# Substitutions in a nanobody against a glycosyltransferase

The target is a glycosyltransferase family 2 protein from Enterobacterales, possibly just one domain of it.

Target sequence: MDELKYPLVSIIMPAYNSQYTIKDTIQSVLKQTYPNWELLITDDLSSDSTPKIIKKFAAQDPRIKLYSNPLNSGASVSRNNSLKNANGEFIA

Starting nanobody, numbered sequentially rather than by an antibody scheme: QVQLVQSGGGLVQAGGSLRLSCAASVRGYSLLYMGWYRQAPGKQRELVADINNEGSTDYADSGKGRFTISRDNAKNTVYLQMNRLKPEDTAVYYCHALPLSSTIESAWGQGTQVTVSS

Modelled complex:
């Protein structure tokens, strides 16, 4: 992929106890026609199947990047932590 | 980023055993999950076994009862003992680690080939 033509877009995704919705949310990103993105998912120590679901997607697509908060910290902190790890010229 | 170095693997006859090892280089953080995935030619990479920092395990059905995951937290090393191997277990096996850290991305090992001959 020509990075000069398609700059990297970093997509920020906080996750907490979202086992019933996280699959659809990730799939909506996978369906994007823009090819050059990274999906930064920070899990806030979910107690449900959320981490298992995210790991399954990360295993299949290297653009999906998984982080874990060391303490349960809330959606705002999870979003900010994903933002700190972003490498793209554009944030979504 | 976590650096993962895998060892073990190779060629074994059906019914045999192998033990895979994966050592993580960590500094200033611990690992929340360590696990093993595998990828056969033309197939997606899939979970084999996973273990969290408290010892709770998750096994895929394909290896349940034959495979045992364990970890040594002091050495930051995860192991997969594979017994009664079948030709269907032939794949590249990948170690995975998720740090307990908001700034260090989960990481994959380099992969090791396991080939089970009939």
């Amino acid at each position: 992929m020509d990075e000069l033509k398609y700059p990297l877009v970093s997509i920020i995704m906080p996750a907490y106890n979202s086992q019933y919705t996280i699959k659809d949310t990730i799939q909506s990103v996978l369906k994007q026609t823009y090819p050059n993105w990274e999906l930064l998912i920070t899990d806030d120590l979910s107690s449900d199947s959320t981490p298992k679901i995210i790991k399954k997607f990360a295993a299949q697509d290297p653009r999906i990047k998984l982080y874990s908060n060391p303490l349960n910290s809330g959606a705002s902190v999870s979003r900010n932590n994903s933002l700190k790890n972003a490498n793209g010229e554009f944030i979504a | 980023q976590v650096q993962l170095v895998q060892s073990g693997g190779g060629l074994v006859q059906a019914g045999g055993s192998l033990r895979l090892s994966c050592a993580a280089s960590v500094r200033g953080y611990s690992l929340l999950y360590m696990g093993w995935y595998r990828q056969a030619p033309g197939k997606q990479r899939e979970l084999v076994a996973d273990i969290n920092n408290e010892g709770s395990t998750d096994y895929a059905d394909s290896g349940k009862g034959r495979f045992t995951i364990s970890r040594d937290n002091a050495k930051n090393t995860v192991y997969l003992q594979m017994n009664r191997l079948k030709p269907e277990d032939t794949a590249v096996y990948y170690c995975h680690a998720l740090p307990l850290s908001s700034t260090i991305e989960s990481a994959w090992g380099q992969g090791t080939q396991v080939t089970v001959s009939s």

All structures and binding effects here are computed, and none has been tested experimentally.

## Design 1

In the binder's CDR3, Ser102 pairs its backbone with target Ser68 and contacts Asn81 and Asn85, while Thr103 grazes target Tyr67 and Asn85. Does S102R/T103G leave binding intact?

Prediction: Yes, and it improves it. Arg102 gives up the serine's contacts and approaches the like-charged target Lys84, but the Gly103 backbone hydrogen-bonds to target Asn81. Binder Pro99 replaces Ser101 in bonding to target Ser68, and binder Leu32 reaches target Leu45. The loop may settle better, though neither substitution can be credited alone. This design becomes the incumbent, the best so far and the basis for further changes.

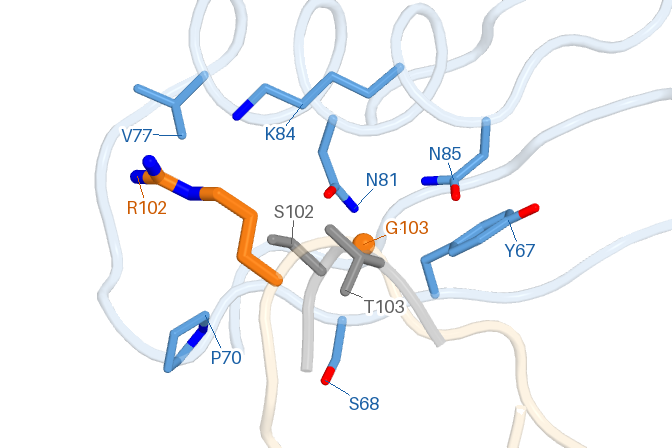
S102R/T103G near target Ser68, Asn81, Lys84 and Asn85, with old side chains gray, new ones orange and target residues blue. Each close-up shows one of several predicted models, with close polar atoms joined by dashes; some don't hold up in repeat predictions, and the text doesn't count them.

## Design 2

CDR3 Ser106 rests against target Leu66, and their backbones hydrogen-bond. If we introduce S106D, should we expect the binder to improve?

Prediction: Yes, improvement is expected. Asp106 keeps these contacts and adds a hydrogen bond to the Leu66 backbone, while binder Glu105 gains one to target Tyr67. The carboxylate probably helps fasten the loop to this strand. S106D joins the incumbent.

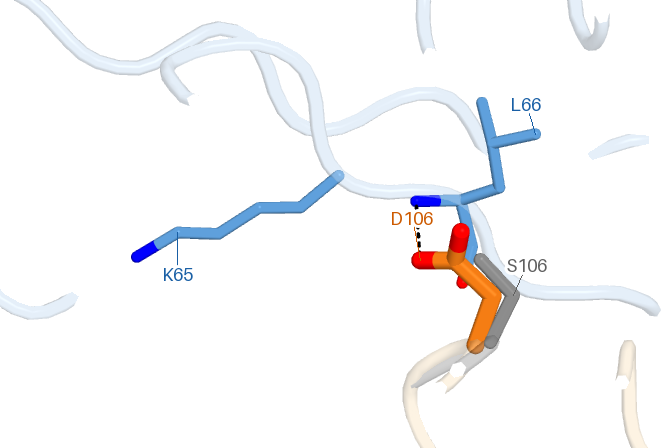
S106D beside target Lys65 and Leu66.

## Design 3

In CDR3, Ser101 brushes target Ser68 and Pro70, and Ile104 brushes target Leu66 and Tyr67. Imagine a version differing from the incumbent only by S101A/I104L. How would its affinity compare?

Prediction: Lower affinity. Both positions keep their faint contacts, and binder Asp58 gains packing against target Lys52. The contacts do not explain the decline.

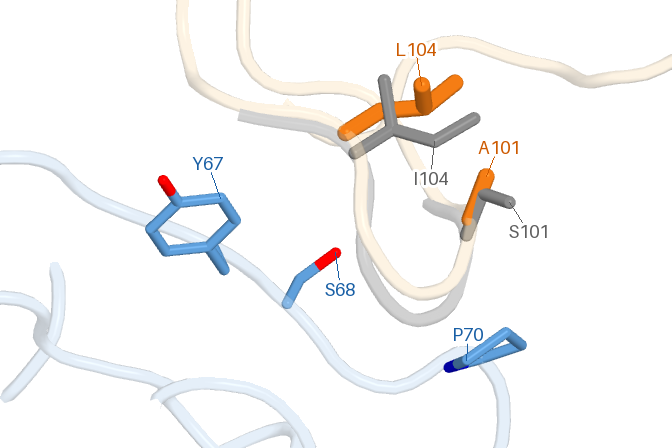
S101A/I104L near target Tyr67, Ser68 and Pro70.

## Design 4

CDR2 Asp58 forms a salt bridge with target Lys52, and binder Asp106 grips target Leu66. Is D58R/D106N better, worse or a tie?

Prediction: Much worse, with no reliable binding mode. Both substitutions remove a negative charge, and arginine would likely repel Lys52. Their shares of the loss cannot be separated.

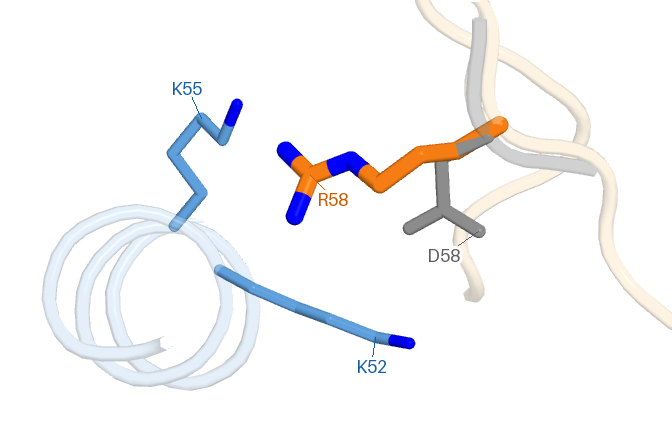
D58R near target Lys52 and Lys55, laid onto the incumbent's pose.

## Design 5

In CDR3, Leu98 lies against target Leu66, Tyr67 and Ser68, and Leu100 against target Leu45 and Pro70. Does L98T/L100V leave binding intact?

Prediction: No, it severely impairs binding, and the binder cannot be placed with confidence. The shorter, beta-branched side chains may fall short of the surfaces the leucines cover.

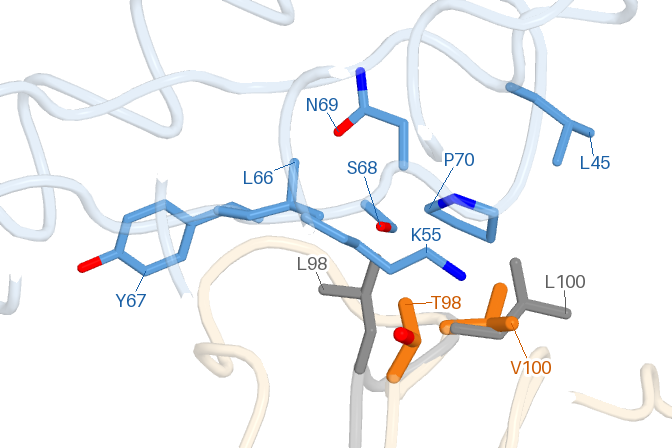
L98T/L100V near target Leu45, Leu66, Tyr67 and Pro70.

## Design 6

CDR1 Tyr33 contacts target Pro51 and Lys55, and CDR3 His96 also rests against Lys55. Should we expect Y33R/H96W to improve the binder?

Prediction: No, expect a steep decline. No convincing complex emerges. Arginine would bring positive charge toward Lys55, and tryptophan may crowd it.

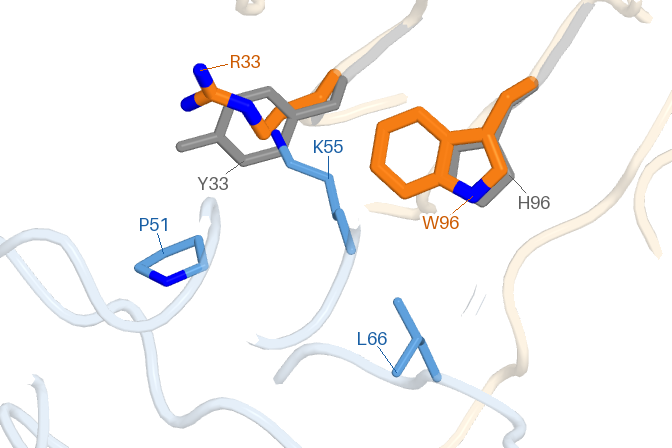
Y33R/H96W near target Pro51 and Lys55, laid onto the incumbent's pose.

## Design 7

In the incumbent, binder Arg102 now leans on target Pro70, while Asp106 bonds to the backbone of target Leu66. How would the affinity of an R102S/D106E version compare?

Prediction: Much lower. Ser102 hydrogen-bonds to target Ser68 and Asn81, and Glu106 keeps the aspartate's contacts. Binder Ser101 pairs with Ser68 again, but Pro99 loses its bond there and His96 leaves target Lys55. A shifted loop may outweigh the added hydrogen bonds.

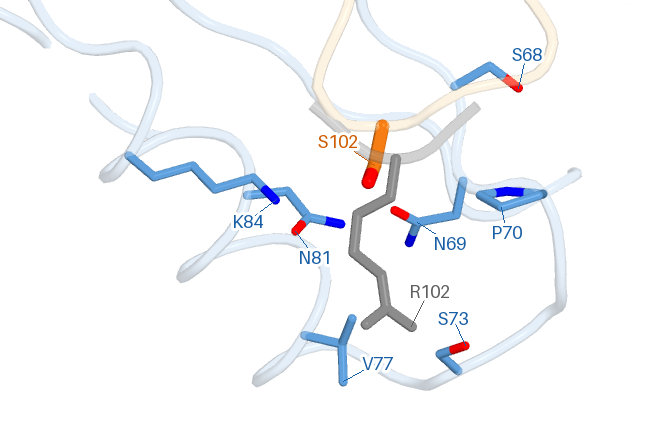
R102S near target Ser68, Pro70 and Asn81.

## Design 8

Binder Asp58 pairs with target Lys52, and binder His96 touches target Lys55. Is D58W/H96W better, worse or a tie?

Prediction: Much worse, without a dependable pose. Losing the salt bridge and adding bulk near the lysines are both plausible causes. H96W recurs from Design 6, but is not isolated in either.

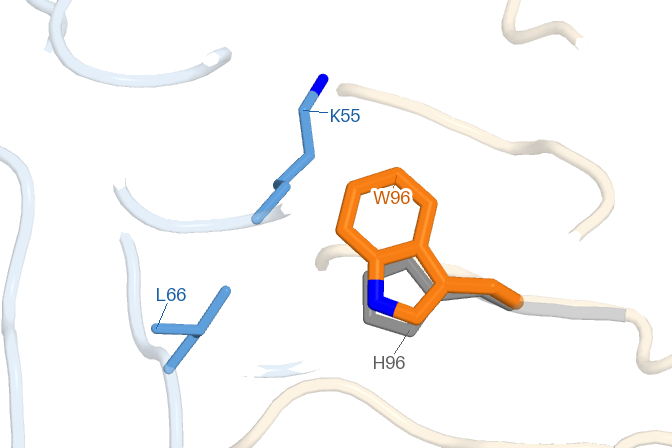
H96W near target Lys55 and Leu66, laid onto the incumbent's pose.

## Design 9

Binder Arg102 contacts target Pro70, and binder Ile104 skims target Leu66 and Tyr67. Does R102N/I104S leave binding intact?

Prediction: No, it greatly weakens it. Asn102 still meets Pro70, and Ser104 skims only Tyr67. Binder Glu105 loses its hydrogen bond to Tyr67, Asp106 loses its extra bond to Leu66, and Tyr33 leaves target Pro51. These scattered losses suggest a loosened fit.

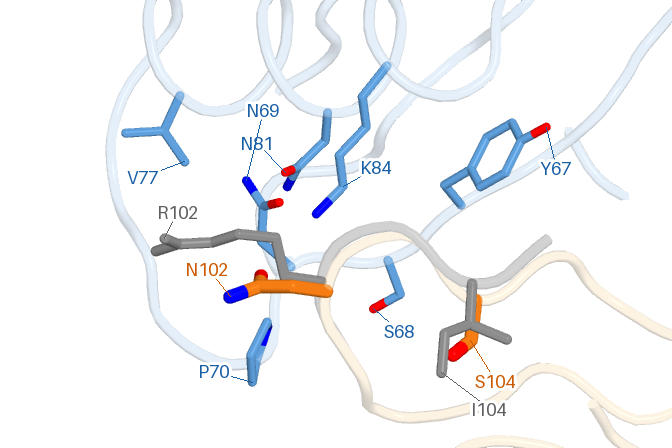
R102N/I104S near target Tyr67 and Pro70.

## Design 10

Binder Leu98 covers the target strand from Leu66 to Ser68, which binder Ile104 only grazes. If we introduce L98R/I104Y, should the binder improve?

Prediction: No, expect a large decline, with the binding mode left uncertain. Arginine probably fits poorly in a nonpolar contact near target Lys55, and the tyrosine may contribute too.

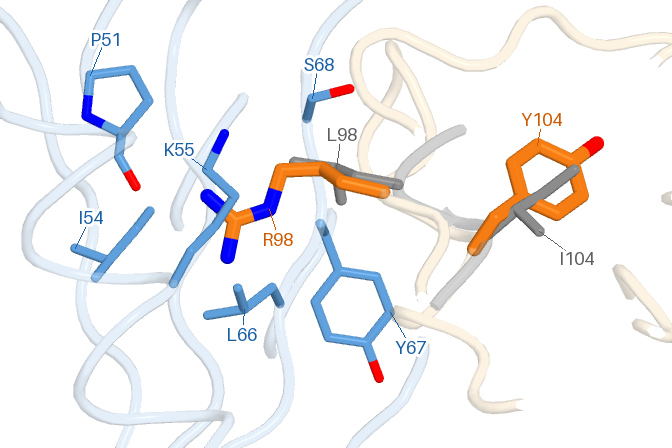
L98R/I104Y near target Lys55, Leu66 and Tyr67, laid onto the incumbent's pose.

## Design 11

Binder Tyr33 lies against target Pro51 and Lys55, and the backbone of binder Gly103 now bonds to target Asn85. Imagine a Y33L/G103E version. How would its affinity compare?

Prediction: Far lower, and no credible pose is found. Leucine lacks the flat aromatic face, and glutamate may restrict a turn that glycine allows.

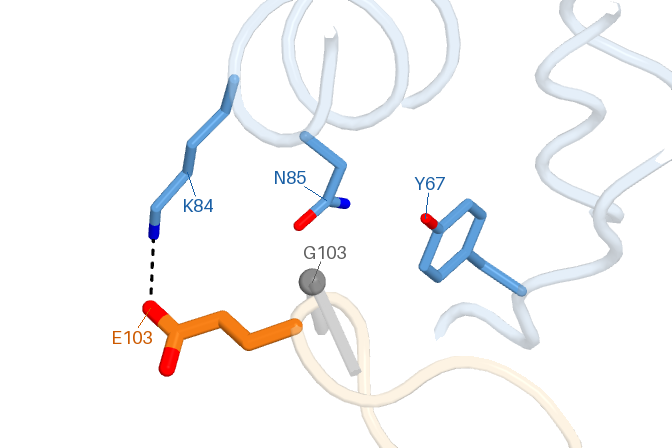
G103E near target Tyr67, Lys84 and Asn85.

## Design 12

Binder Ile104 has only glancing contact with target Leu66 and Tyr67. Is I104L alone better, worse or a tie?

Prediction: Much worse. Leu104 makes the same light contacts, binder Arg102 gains target Asn69, and binder Leu32 loses target Leu45. Contacts hardly explain so large a drop. Isoleucine's shape may support the loop itself, and this substitution could account for the decline in Design 3.

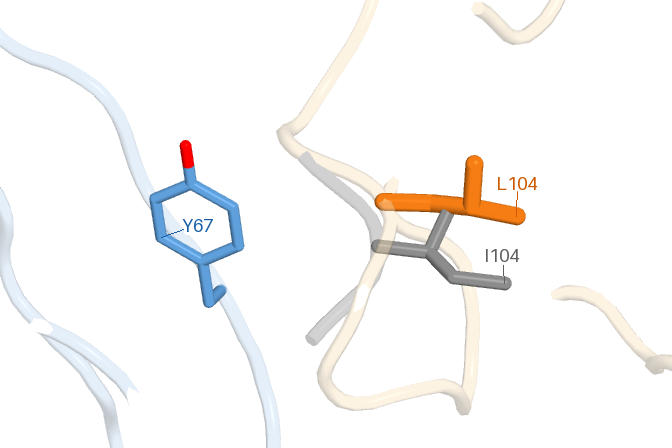
I104L beside target Tyr67.

## Design 13

CDR1 Leu32 and CDR3 Leu100 both meet target Leu45, and Leu100 also touches target Pro70. Does L32Y/L100F leave binding intact?

Prediction: No, it strongly impairs it. The rings keep those partners, and the binder's Arg102 backbone bonds to target Asn81 and Asn85, but binder Pro99 loses its bond to target Ser68. The extra bulk may displace the loop.

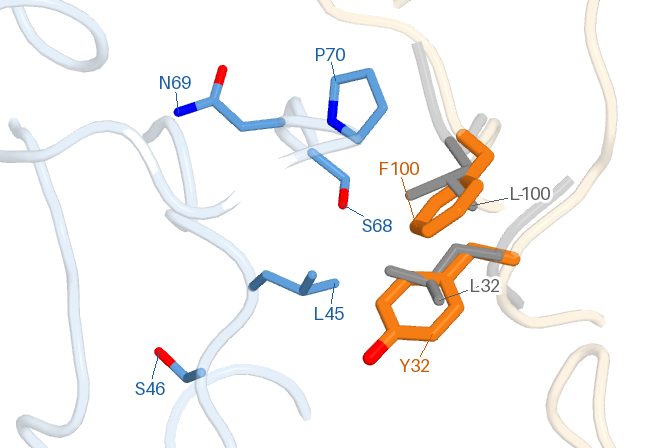
L32Y/L100F near target Leu45 and Pro70.

## Design 14

Binder Leu98 sits against target Leu66, Tyr67 and Ser68. Should we expect L98F to improve the binder?

Prediction: No, expect a decline. Phe98 keeps these contacts and also reaches target Ile54 and Lys55. Binder Ser101 gains hydrogen bonds to Ser68, and framework Arg45 gains one to target Gln60. The added contacts do not explain the loss, though the ring may be too large for a site that suits leucine.

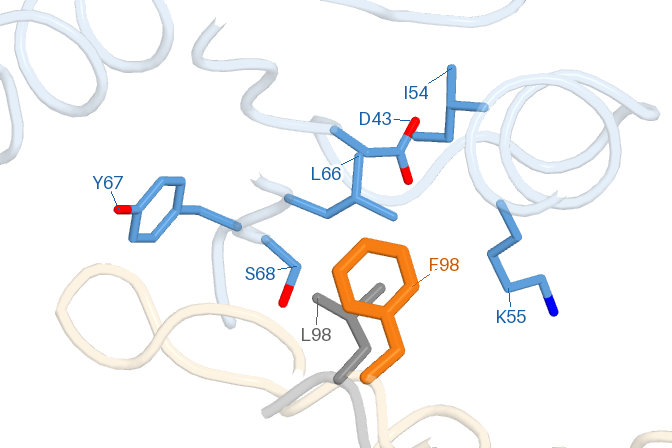
L98F among target Ile54, Lys55, Leu66 and Tyr67.

## Design 15

Binder Tyr33 contacts target Pro51 and Lys55, while binder Ile104 brushes target Leu66 and Tyr67. How would the affinity of a Y33F/I104G version compare?

Prediction: Much lower. Phe33 preserves the ring's contacts and Gly104 remains peripheral, but binder Asp106 loses its packing and extra hydrogen bond at Leu66. Glycine may slacken the loop, although the missing hydroxyl could also matter.

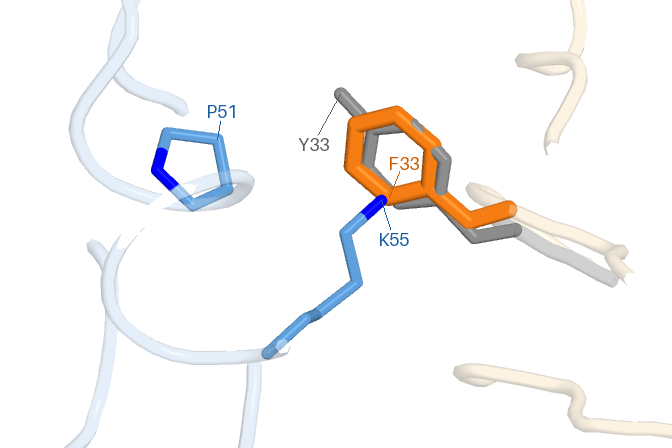
Y33F beside target Pro51 and Lys55.

## Design 16

Binder Leu100 spans target Leu45 and Pro70, and binder Ile104 skims target Leu66 and Tyr67. Is L100I/I104Y better, worse or a tie?

Prediction: Much worse. Tyr104 adds no contact, and both Ile100 and binder Leu32 lose Leu45. Binder Ser101 replaces Pro99 in bonding to target Ser68, and Arg102 bonds to target Asn81 and Asn85. The loop seems to rearrange at the expense of nonpolar contact.

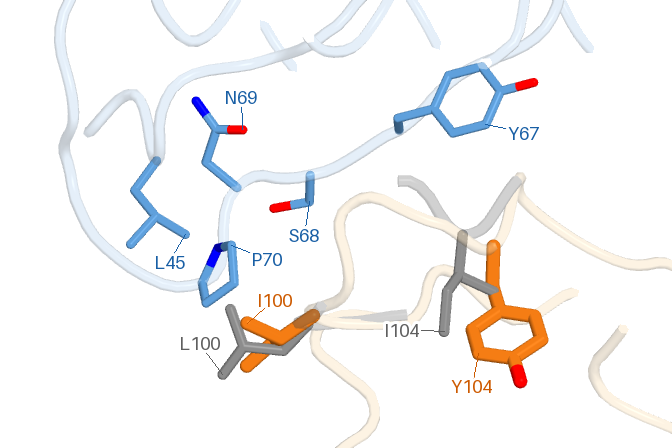
L100I/I104Y near target Leu45, Tyr67 and Pro70.

## Design 17

Binder Asp106 touches target Leu66 and hydrogen-bonds to its backbone. Does D106P leave binding intact?

Prediction: No, it badly impairs binding, leaving no trustworthy pose. Proline has neither a backbone NH nor a carboxylate, so it probably breaks the pairing with this strand.

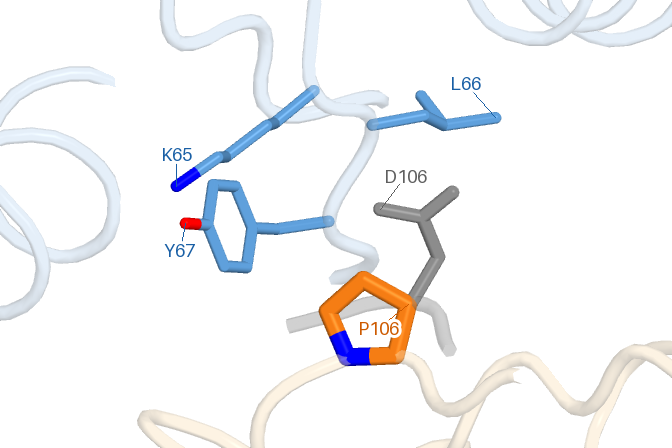
D106P beside target Lys65, Leu66 and Tyr67.

## Design 18

Binder Ser101 grazes target Ser68 and Pro70. CDR3 Glu105 lies against target Lys65 and Tyr67, hydrogen-bonding to the latter. If we introduce S101A/E105Q, should the binder improve?

Prediction: Yes, improvement is expected. Ala101 remains peripheral, and Gln105 keeps the packing without the hydrogen bond. Neither that bond nor the negative charge appears essential, but the contacts do not explain the gain or assign it to either substitution. This design becomes the incumbent.

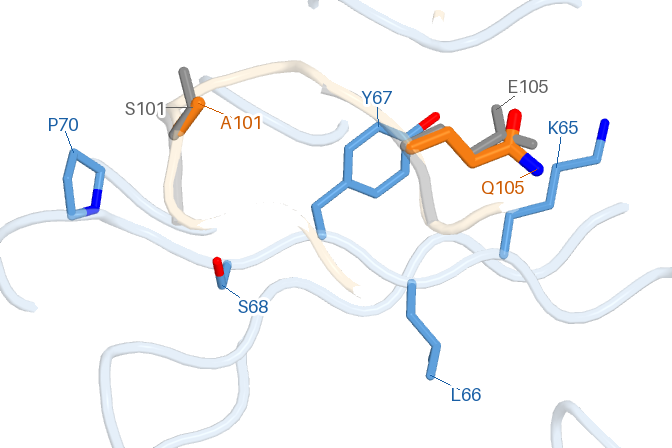
S101A/E105Q near target Lys65, Tyr67, Ser68 and Pro70.

## What this target wants

The best design is Design 18, carrying S101A/S102R/T103G/E105Q/S106D. It is predicted to bind far better than the starting nanobody, with a confidently modelled interface.

Final sequence: QVQLVQSGGGLVQAGGSLRLSCAASVRGYSLLYMGWYRQAPGKQRELVADINNEGSTDYADSGKGRFTISRDNAKNTVYLQMNRLKPEDTAVYYCHALPLARGIQDAWGQGTQVTVSS

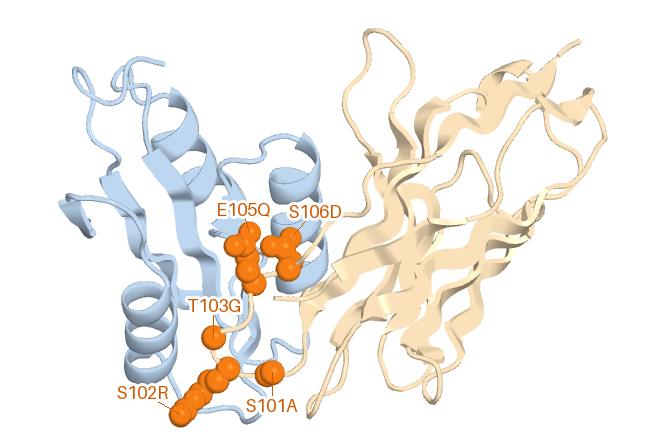
The final complex, with the target pale blue, the binder pale orange and side chains that differ from the start as orange spheres.

The predictions favor a CDR3 laid along the target strand from Lys65 to Ser68. Binder Asp106 bonds to Leu66, the Pro99 backbone bonds to Ser68, and Gln105 covers Lys65 and Tyr67. Leucines at binder positions 32, 98 and 100 supply moderately sized nonpolar contacts with target Leu45, the strand and Pro70. Within the loop, the favored combination is Ala101, Arg102, Gly103 and Ile104, the last despite its scant contact.

Against the target helix bearing Lys52 and Lys55, the models favor acidic binder residues, Asp58 and Asp50 respectively, with the rings of Tyr33 and His96 alongside Lys55. Framework Tyr37, Arg45 and Trp108 meet target Ala59, and Gln44 meets target Gln60.

The predictions argue against proline at binder position 106, phenylalanine at 98 and replacing Ile104. Paired substitutions suggest, less certainly, avoiding positive charge or tryptophan near those lysines and reshaping the other leucines. Extra contacts alone do not ensure better predicted binding.